Client: Which surface of the target does this antibody Fv cover?

Consultant: A mostly helical face of the C-terminal domain of a streptococcal Rgg transcriptional regulator, where a hydrophobic patch adjoins glutamates, glutamines and lysines.

Client: The target sequence is: MIKDHFYSENEAYHRTVYLYAKGEFLYRKGEKEIGLEKMEQAIQVLSILDCKDSANYYKQGLQELINKS

The starting heavy (HC) and light (LC) chains are: VH: QVQLVQSGAEVKKPGSSVKVSCKASGGSLSNYAVSWVRQAPGQGLEWMGRILPPIGLTNYAQKFQGRVTITADESTSTAYMELSSLRSEDTAVYYCASNTSLNRIFSLAFTIWGQGTMVTVSS VL: DIQMTQSPSSLSASVGDRVTITCRASQGINKYLAWYQQKPGKAPKLLIYDASKLQTGVPSRFSGSGSGTDFTFTISSLQPEDIATYYCQQQYSKRFTFGGGTKVEIK

Computed backbone of the complex, before any changes:
Amino acid sequence: MIKDHFYSENEAYHRTVYLYAKGEFLYRKGEKEIGLEKMEQAIQVLSILDCKDSANYYKQGLQELINKS
Amino acid sequence: QVQLVQSGAEVKKPGSSVKVSCKASGGSLSNYAVSWVRQAPGQGLEWMGRILPPIGLTNYAQKFQGRVTITADESTSTAYMELSSLRSEDTAVYYCASNTSLNRIFSLAFTIWGQGTMVTVSS
Amino acid sequence: DIQMTQSPSSLSASVGDRVTITCRASQGINKYLAWYQQKPGKAPKLLIYDASKLQTGVPSRFSGSGSGTDFTFTISSLQPEDIATYYCQQQYSKRFTFGGGTKVEIK
């Protein structure tokens, strides 16, 4: 029977931060809808991983990015 | 609007396994965390676990660790929950649920739910 | 896992009464708590998220308060359509847990 997909906390965290960075890149490139989606997904994943301080940090960064545009 | 549509009712014998599907329509599964929640007749809600397709992460409730496997097929926007070594006490309605409001509300609360799948385990 | 103790397990009240349900967490969960309503034969419906925030489309007679370990859900004036079972759920840890539920009936 197939078991859990296990990732170390570091692997899950880094994949999530990468997802955010990819979203920010797309947003700045002009693909704003998809970019926002990825950044918001990353913030939610950080909240699930008990990385709520990091989630708040990226939430603030997302808000600043939207306000500057 | 995203809708979660689950597979039909199942009758299973003790010791077997069941696999319930949850198809997202009106959106992509890769954008949502999908959780599984069960409810035995006359009983409360019980969170079983989740999958996060964007990063390929799963988390399971301690009670179900080792018996439950949650997977997703992004090409069909379908999540699956498989429960093995079934017992009569696994008789329940199984729900999939998601936090699909990703706007500026960063909440993990389940805003959409599937219709439920009755799984009956009997000899 | 974080245990959620919900009380009472059931209650009866008259139309127009104020109804209060409590939920206590076995450890601090900040504001990461949701309240759901479930009517017989139907999937649960989200009412309150982040302890006190009303979901879109939910009547204002529903409210929530609290933080840390002690949380309260209130129906300011019970209506006949509010007959249901209500559940709290913590979303603080990666392993979510529900309270045991409170069945609300009309006298």

Consultant: Numbering is sequential along each chain, and residues without HC or LC belong to the target. Every structure, gain, loss and tie here is computed rather than measured.

Client: The first step is HC L102D, at a leucine with no steady target contact.

Consultant: It is inferior by the score, and no reliable pose emerges. Direct contacts don't explain the loss.

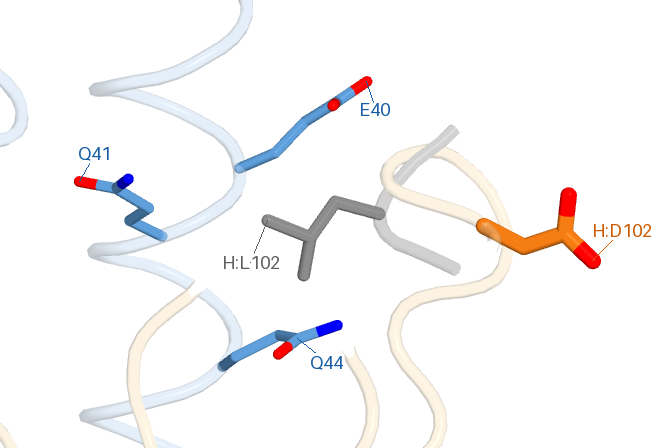
HC L102D, overlaid on the earlier pose near E40, Q41 and Q44, with the old side chain gray, the new orange and target residues blue. Dashes in these pictures mark polar contacts in a single prediction; a bond that most other predictions lack is treated as absent in the text.

Client: HC L52 rests on V45 and I48, and HC I55 on V45. What about HC L52S with HC I55T?

Consultant: They are predicted to weaken binding, leaving the pose uncertain. Small polar side chains probably cover this hydrophobic patch poorly.

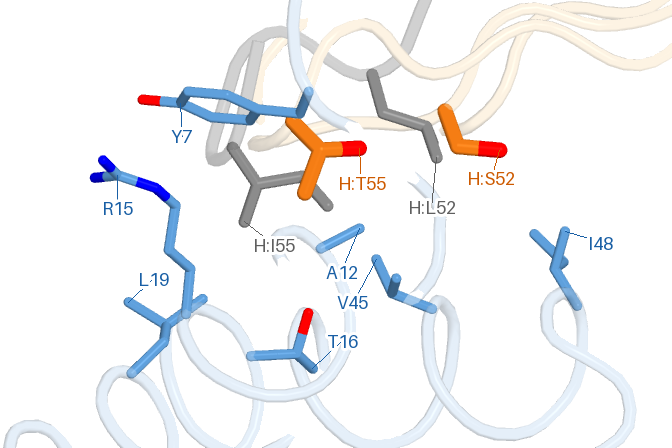
HC L52S and HC I55T near V45 and I48.

Client: And HC I55R with LC Y32D, replacing residues that touch V45 and K52, respectively?

Consultant: Inferior by the score, with no dependable placement. Either charge may spoil packing, even though aspartate might seem to suit K52.

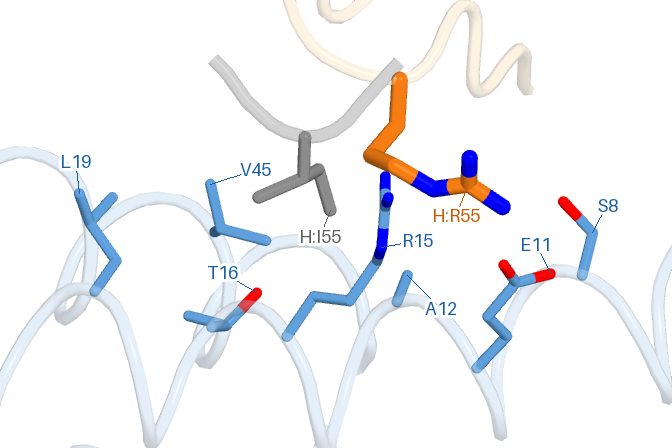
HC I55R near A12, T16 and V45.

Client: Next come HC L108T, at a leucine against S47 and I48, and LC Y32N, at the tyrosine on K52.

Consultant: Predicted binding weakens and the pose is unresolved. Both mutations remove nonpolar surface, so either could be responsible.

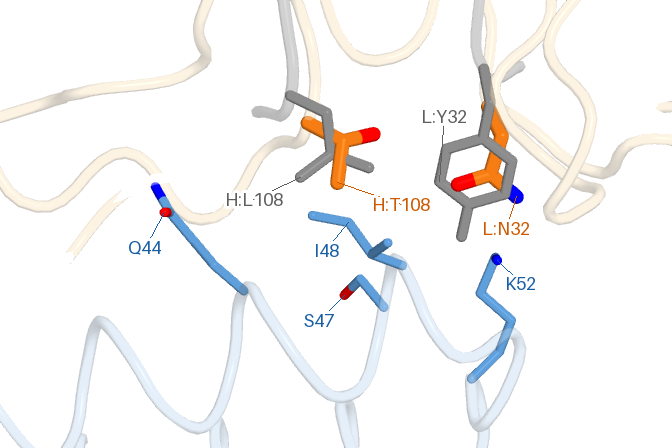
HC L108T and LC Y32N near S47, I48 and K52.

Client: HC R104 grazes E40, while LC Y92 lies against K52 and makes a backbone hydrogen bond to it. How do HC R104K and LC Y92L fare?

Consultant: The pair is inferior by the score. Losing the aromatic ring may matter, but there is no trustworthy pose to support that.

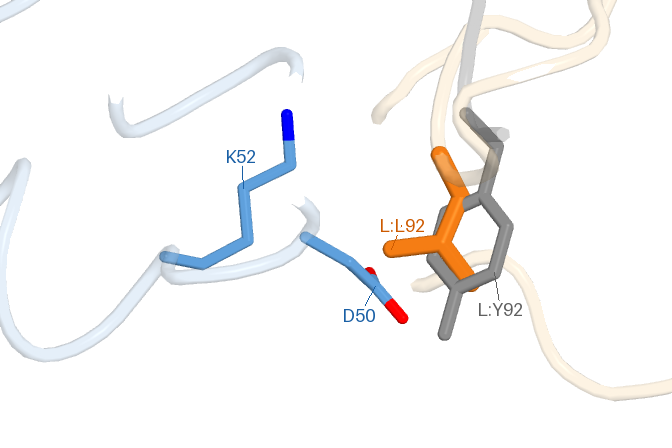
LC Y92L near D50 and K52.

Client: HC N31 hydrogen-bonds to E37 and Q41, and HC N99 to Q44. What do HC N31K and HC N99L do?

Consultant: They are predicted to strengthen binding, and both enter the parent sequence, the design that later steps build on. HC K31 forms a salt bridge with E37 and a backbone hydrogen bond to Q41, while HC L99 meets Q44 and I48. Charge pairing, added packing or both may help.

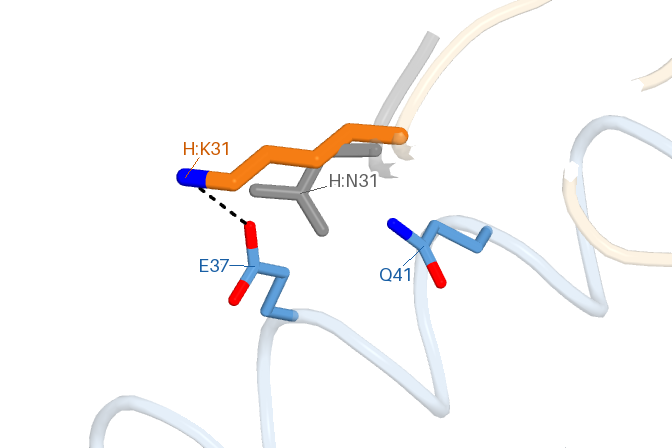
HC N31K near E37 and Q41.

Client: What about HC L108H alone, at the leucine on S47 and I48?

Consultant: It is inferior by the score and cannot be placed reliably. Histidine, like threonine earlier, is probably too polar beside I48.

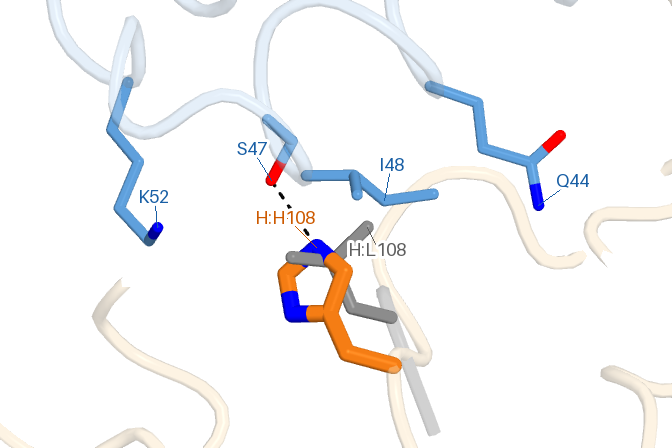
HC L108H near S47 and I48.

Client: HC I51 has no steady contact, and HC I105 only brushes E40, K59 and L62. What happens with HC I51K and HC I105V?

Consultant: The score is essentially unchanged, so neither is kept. Neither new residue holds a contact, which may explain the tolerance.

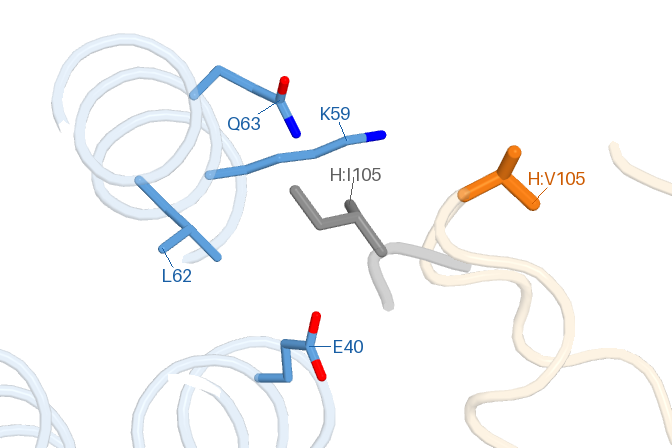
HC I105V near E40, K59 and L62.

Client: And HC P53L with HC S101T, where neither original residue steadily touches the target?

Consultant: Superior by the score, and both are carried forward. HC L53 reaches I2 and HC Y32 settles against Q41 and Q44, though HC L99 leaves I48. HC T101 makes no steady contact. Replacing proline may let the loop adjust, but neither mutation is isolated.

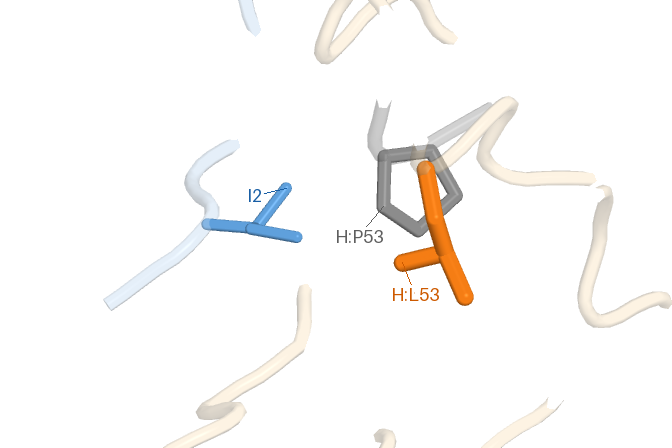
HC P53L near I2.

Client: HC N103R also changes a residue without a steady contact.

Consultant: It is predicted to strengthen binding and joins the parent sequence. The arginine lies against E40 and forms a salt bridge with it, probably reaching an acidic area that the shorter, neutral asparagine cannot.

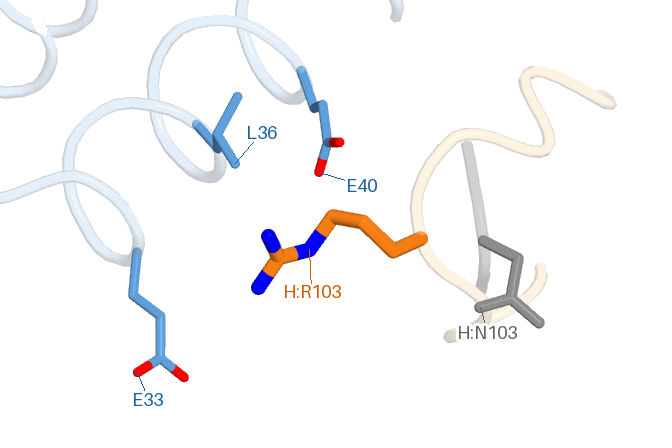
HC N103R near E33, L36 and E40.

Client: HC L53 now only skims I2. What does HC L53I do?

Consultant: It is about level by the score, so leucine stays. Isoleucine has no steady contact, suggesting that this touch on I2 contributes little.

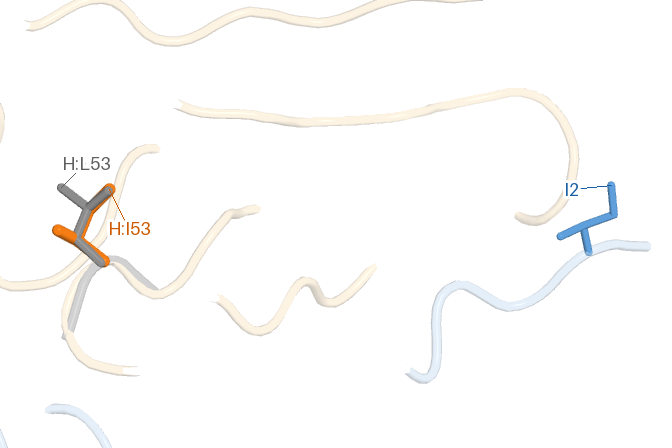
HC L53I near I2.

Client: HC P54 sits on Q41 and V45, and LC Y32 on K52. What about HC P54N with LC Y32D?

Consultant: They are predicted to weaken binding greatly. Both new residues merely graze those partners, and HC I55 loses V45 and its backbone hydrogen bond to Y7. Looser packing at either site is a plausible cause.

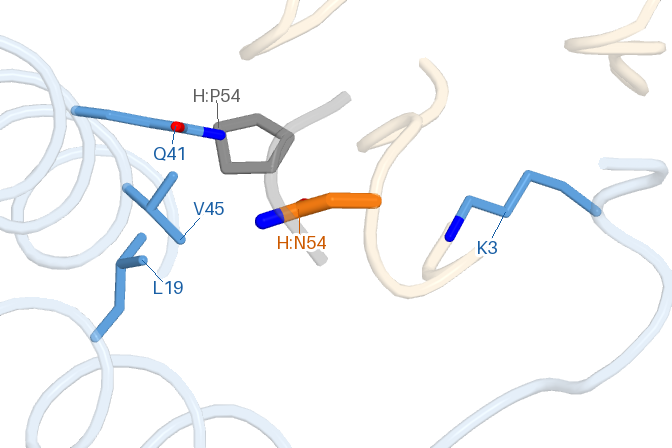
HC P54N near K3, Q41 and V45.

Client: HC K31 pairs with E37 and touches Q41, while LC Y92 has its backbone bond to K52. How do HC K31L and LC Y92L compare?

Consultant: Far inferior by the score. LC L92 keeps that bond, but HC L31 loses hold of the target. This points toward the missing lysine, although LC Y92L also appears in an earlier losing pair.

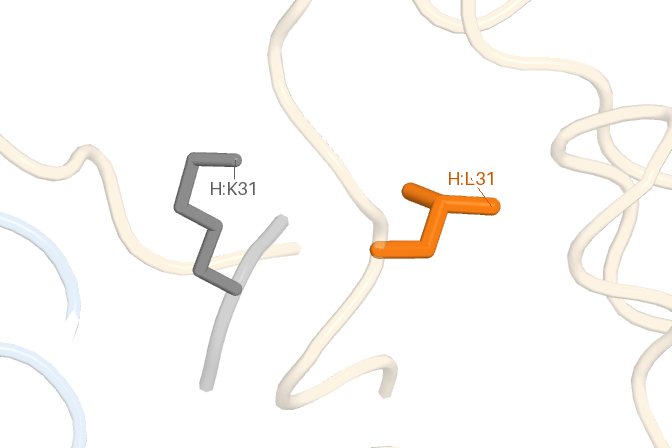
HC K31L, with the old binder overlaid on the new pose and no target residue close enough to draw.

Client: HC R104 now lies against E40 and I66. What about HC R104L?

Consultant: Superior by the score, so it is kept. Leucine retains I66 and makes a backbone hydrogen bond to E40, while the HC K31 salt bridge moves from E37 to E40. A nonpolar side chain probably suits I66 better, with HC R103 already supplying charge nearby.

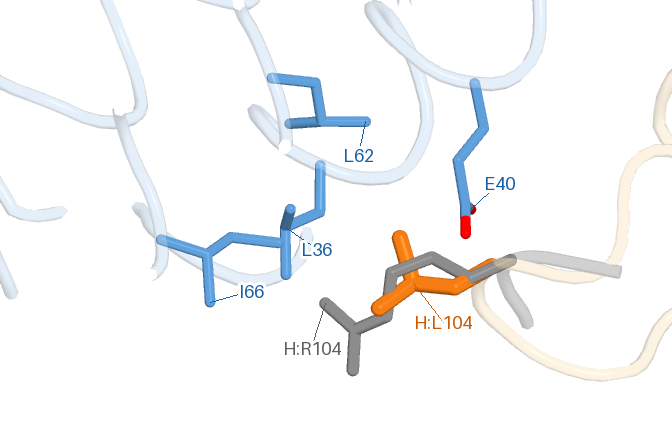
HC R104L near L36, E40, L62 and I66.

Client: Then HC L104I changes that leucine on E40 and I66, alongside LC S93D, at a serine brushing D50 and K52.

Consultant: Predicted binding weakens sharply. HC I104 has no steady contact, LC D93 only grazes I48 and D50, and HC F106 loses its backbone bond to Q44. Isoleucine's branching near the backbone may disturb the loop, or aspartate may repel D50.

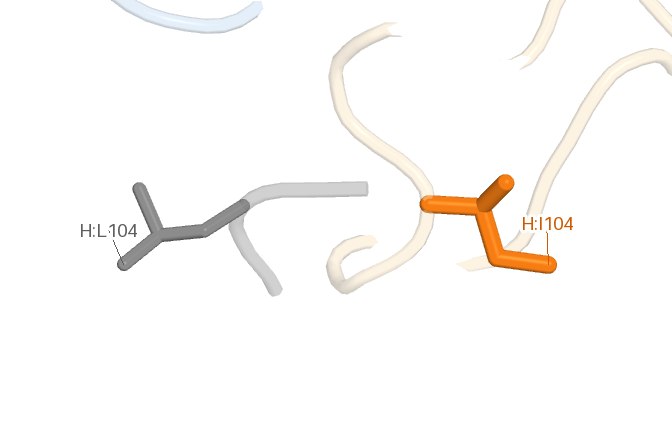
HC L104I, with the old binder overlaid on the new pose and no target residue near enough to show.

Client: What about reverting with HC K31N and HC L104R? The lysine touches E37, E40 and Q41, and the leucine E40 and I66.

Consultant: That is inferior by the score. HC N31 keeps only the backbone bond to Q41. HC R104 touches I66 and forms a salt bridge with E40, which apparently cannot make up for losing the lysine and leucine.

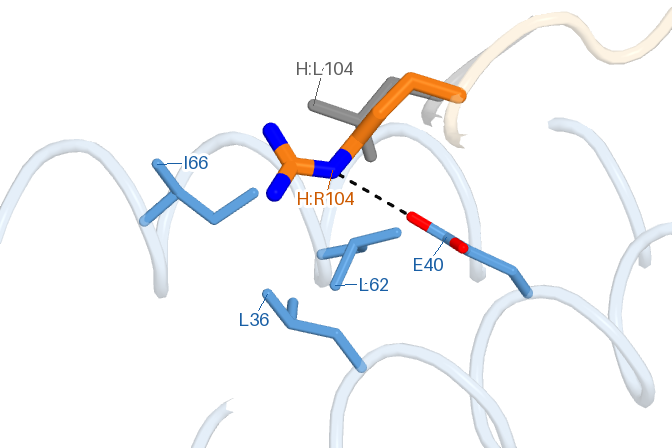
HC L104R near E40 and I66.

Client: HC F106 nestles among E40, I43, Q44 and K59, with a backbone bond to Q44. What does HC F106H do?

Consultant: It is predicted to weaken binding greatly. Histidine retains only I43 and K59, and HC K31 loses Q41. The smaller, more polar ring probably fills this site poorly.

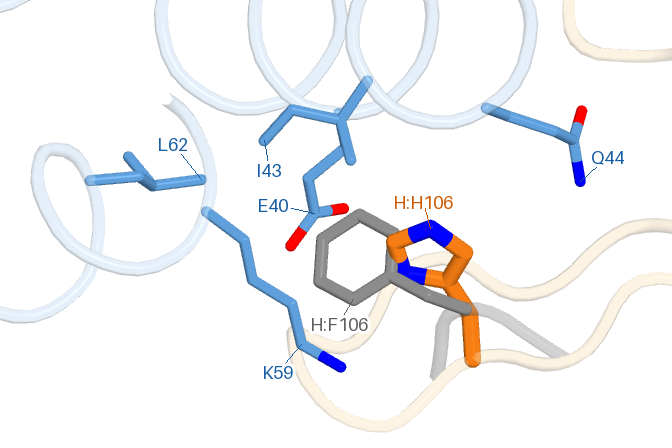
HC F106H near E40, I43, Q44 and K59.

Client: Which design comes out best overall?

Consultant: The one carrying HC N31K, P53L, N99L, S101T, N103R and R104L, with LC unchanged. It is far superior to the start by the score, and its interface is confidently predicted. Its sequence is: VH: QVQLVQSGAEVKKPGSSVKVSCKASGGSLSKYAVSWVRQAPGQGLEWMGRILLPIGLTNYAQKFQGRVTITADESTSTAYMELSSLRSEDTAVYYCASLTTLRLIFSLAFTIWGQGTMVTVSS VL: DIQMTQSPSSLSASVGDRVTITCRASQGINKYLAWYQQKPGKAPKLLIYDASKLQTGVPSRFSGSGSGTDFTFTISSLQPEDIATYYCQQQYSKRFTFGGGTKVEIK

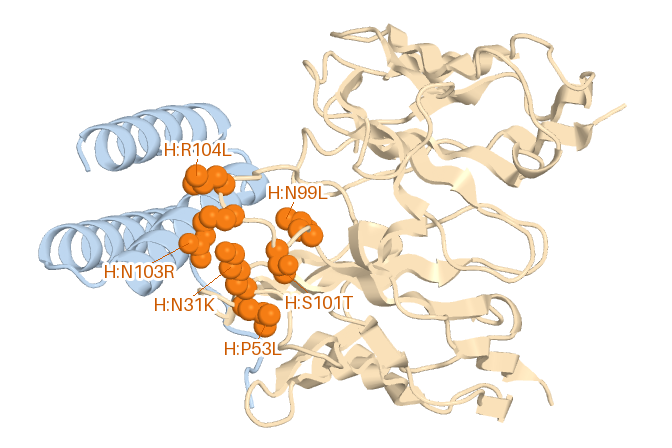
The final complex, with the target pale blue, the binder pale orange and the side chains that differ from the start as orange spheres.

Client: So what does this target want from a binder?

Consultant: The predictions favor long, positive side chains at HC 31 and HC 103, facing the acidic stretch of E33, E37 and E40. Beside them, they favor leucine at HC 104 against I66, phenylalanine at HC 106 against I43 and K59, and leucine at HC 108 against I48.

With less certainty, because the mutations come in pairs, they favor keeping HC L52, HC P54 and HC I55 over the V45, I48 and L49 patch, and LC Y32 against K52. HC 51, HC 53 and HC 105 tolerate the substitutions tried. The main thing to avoid is trading nonpolar or aromatic packing for polar or charged side chains, even when an opposite charge lies nearby.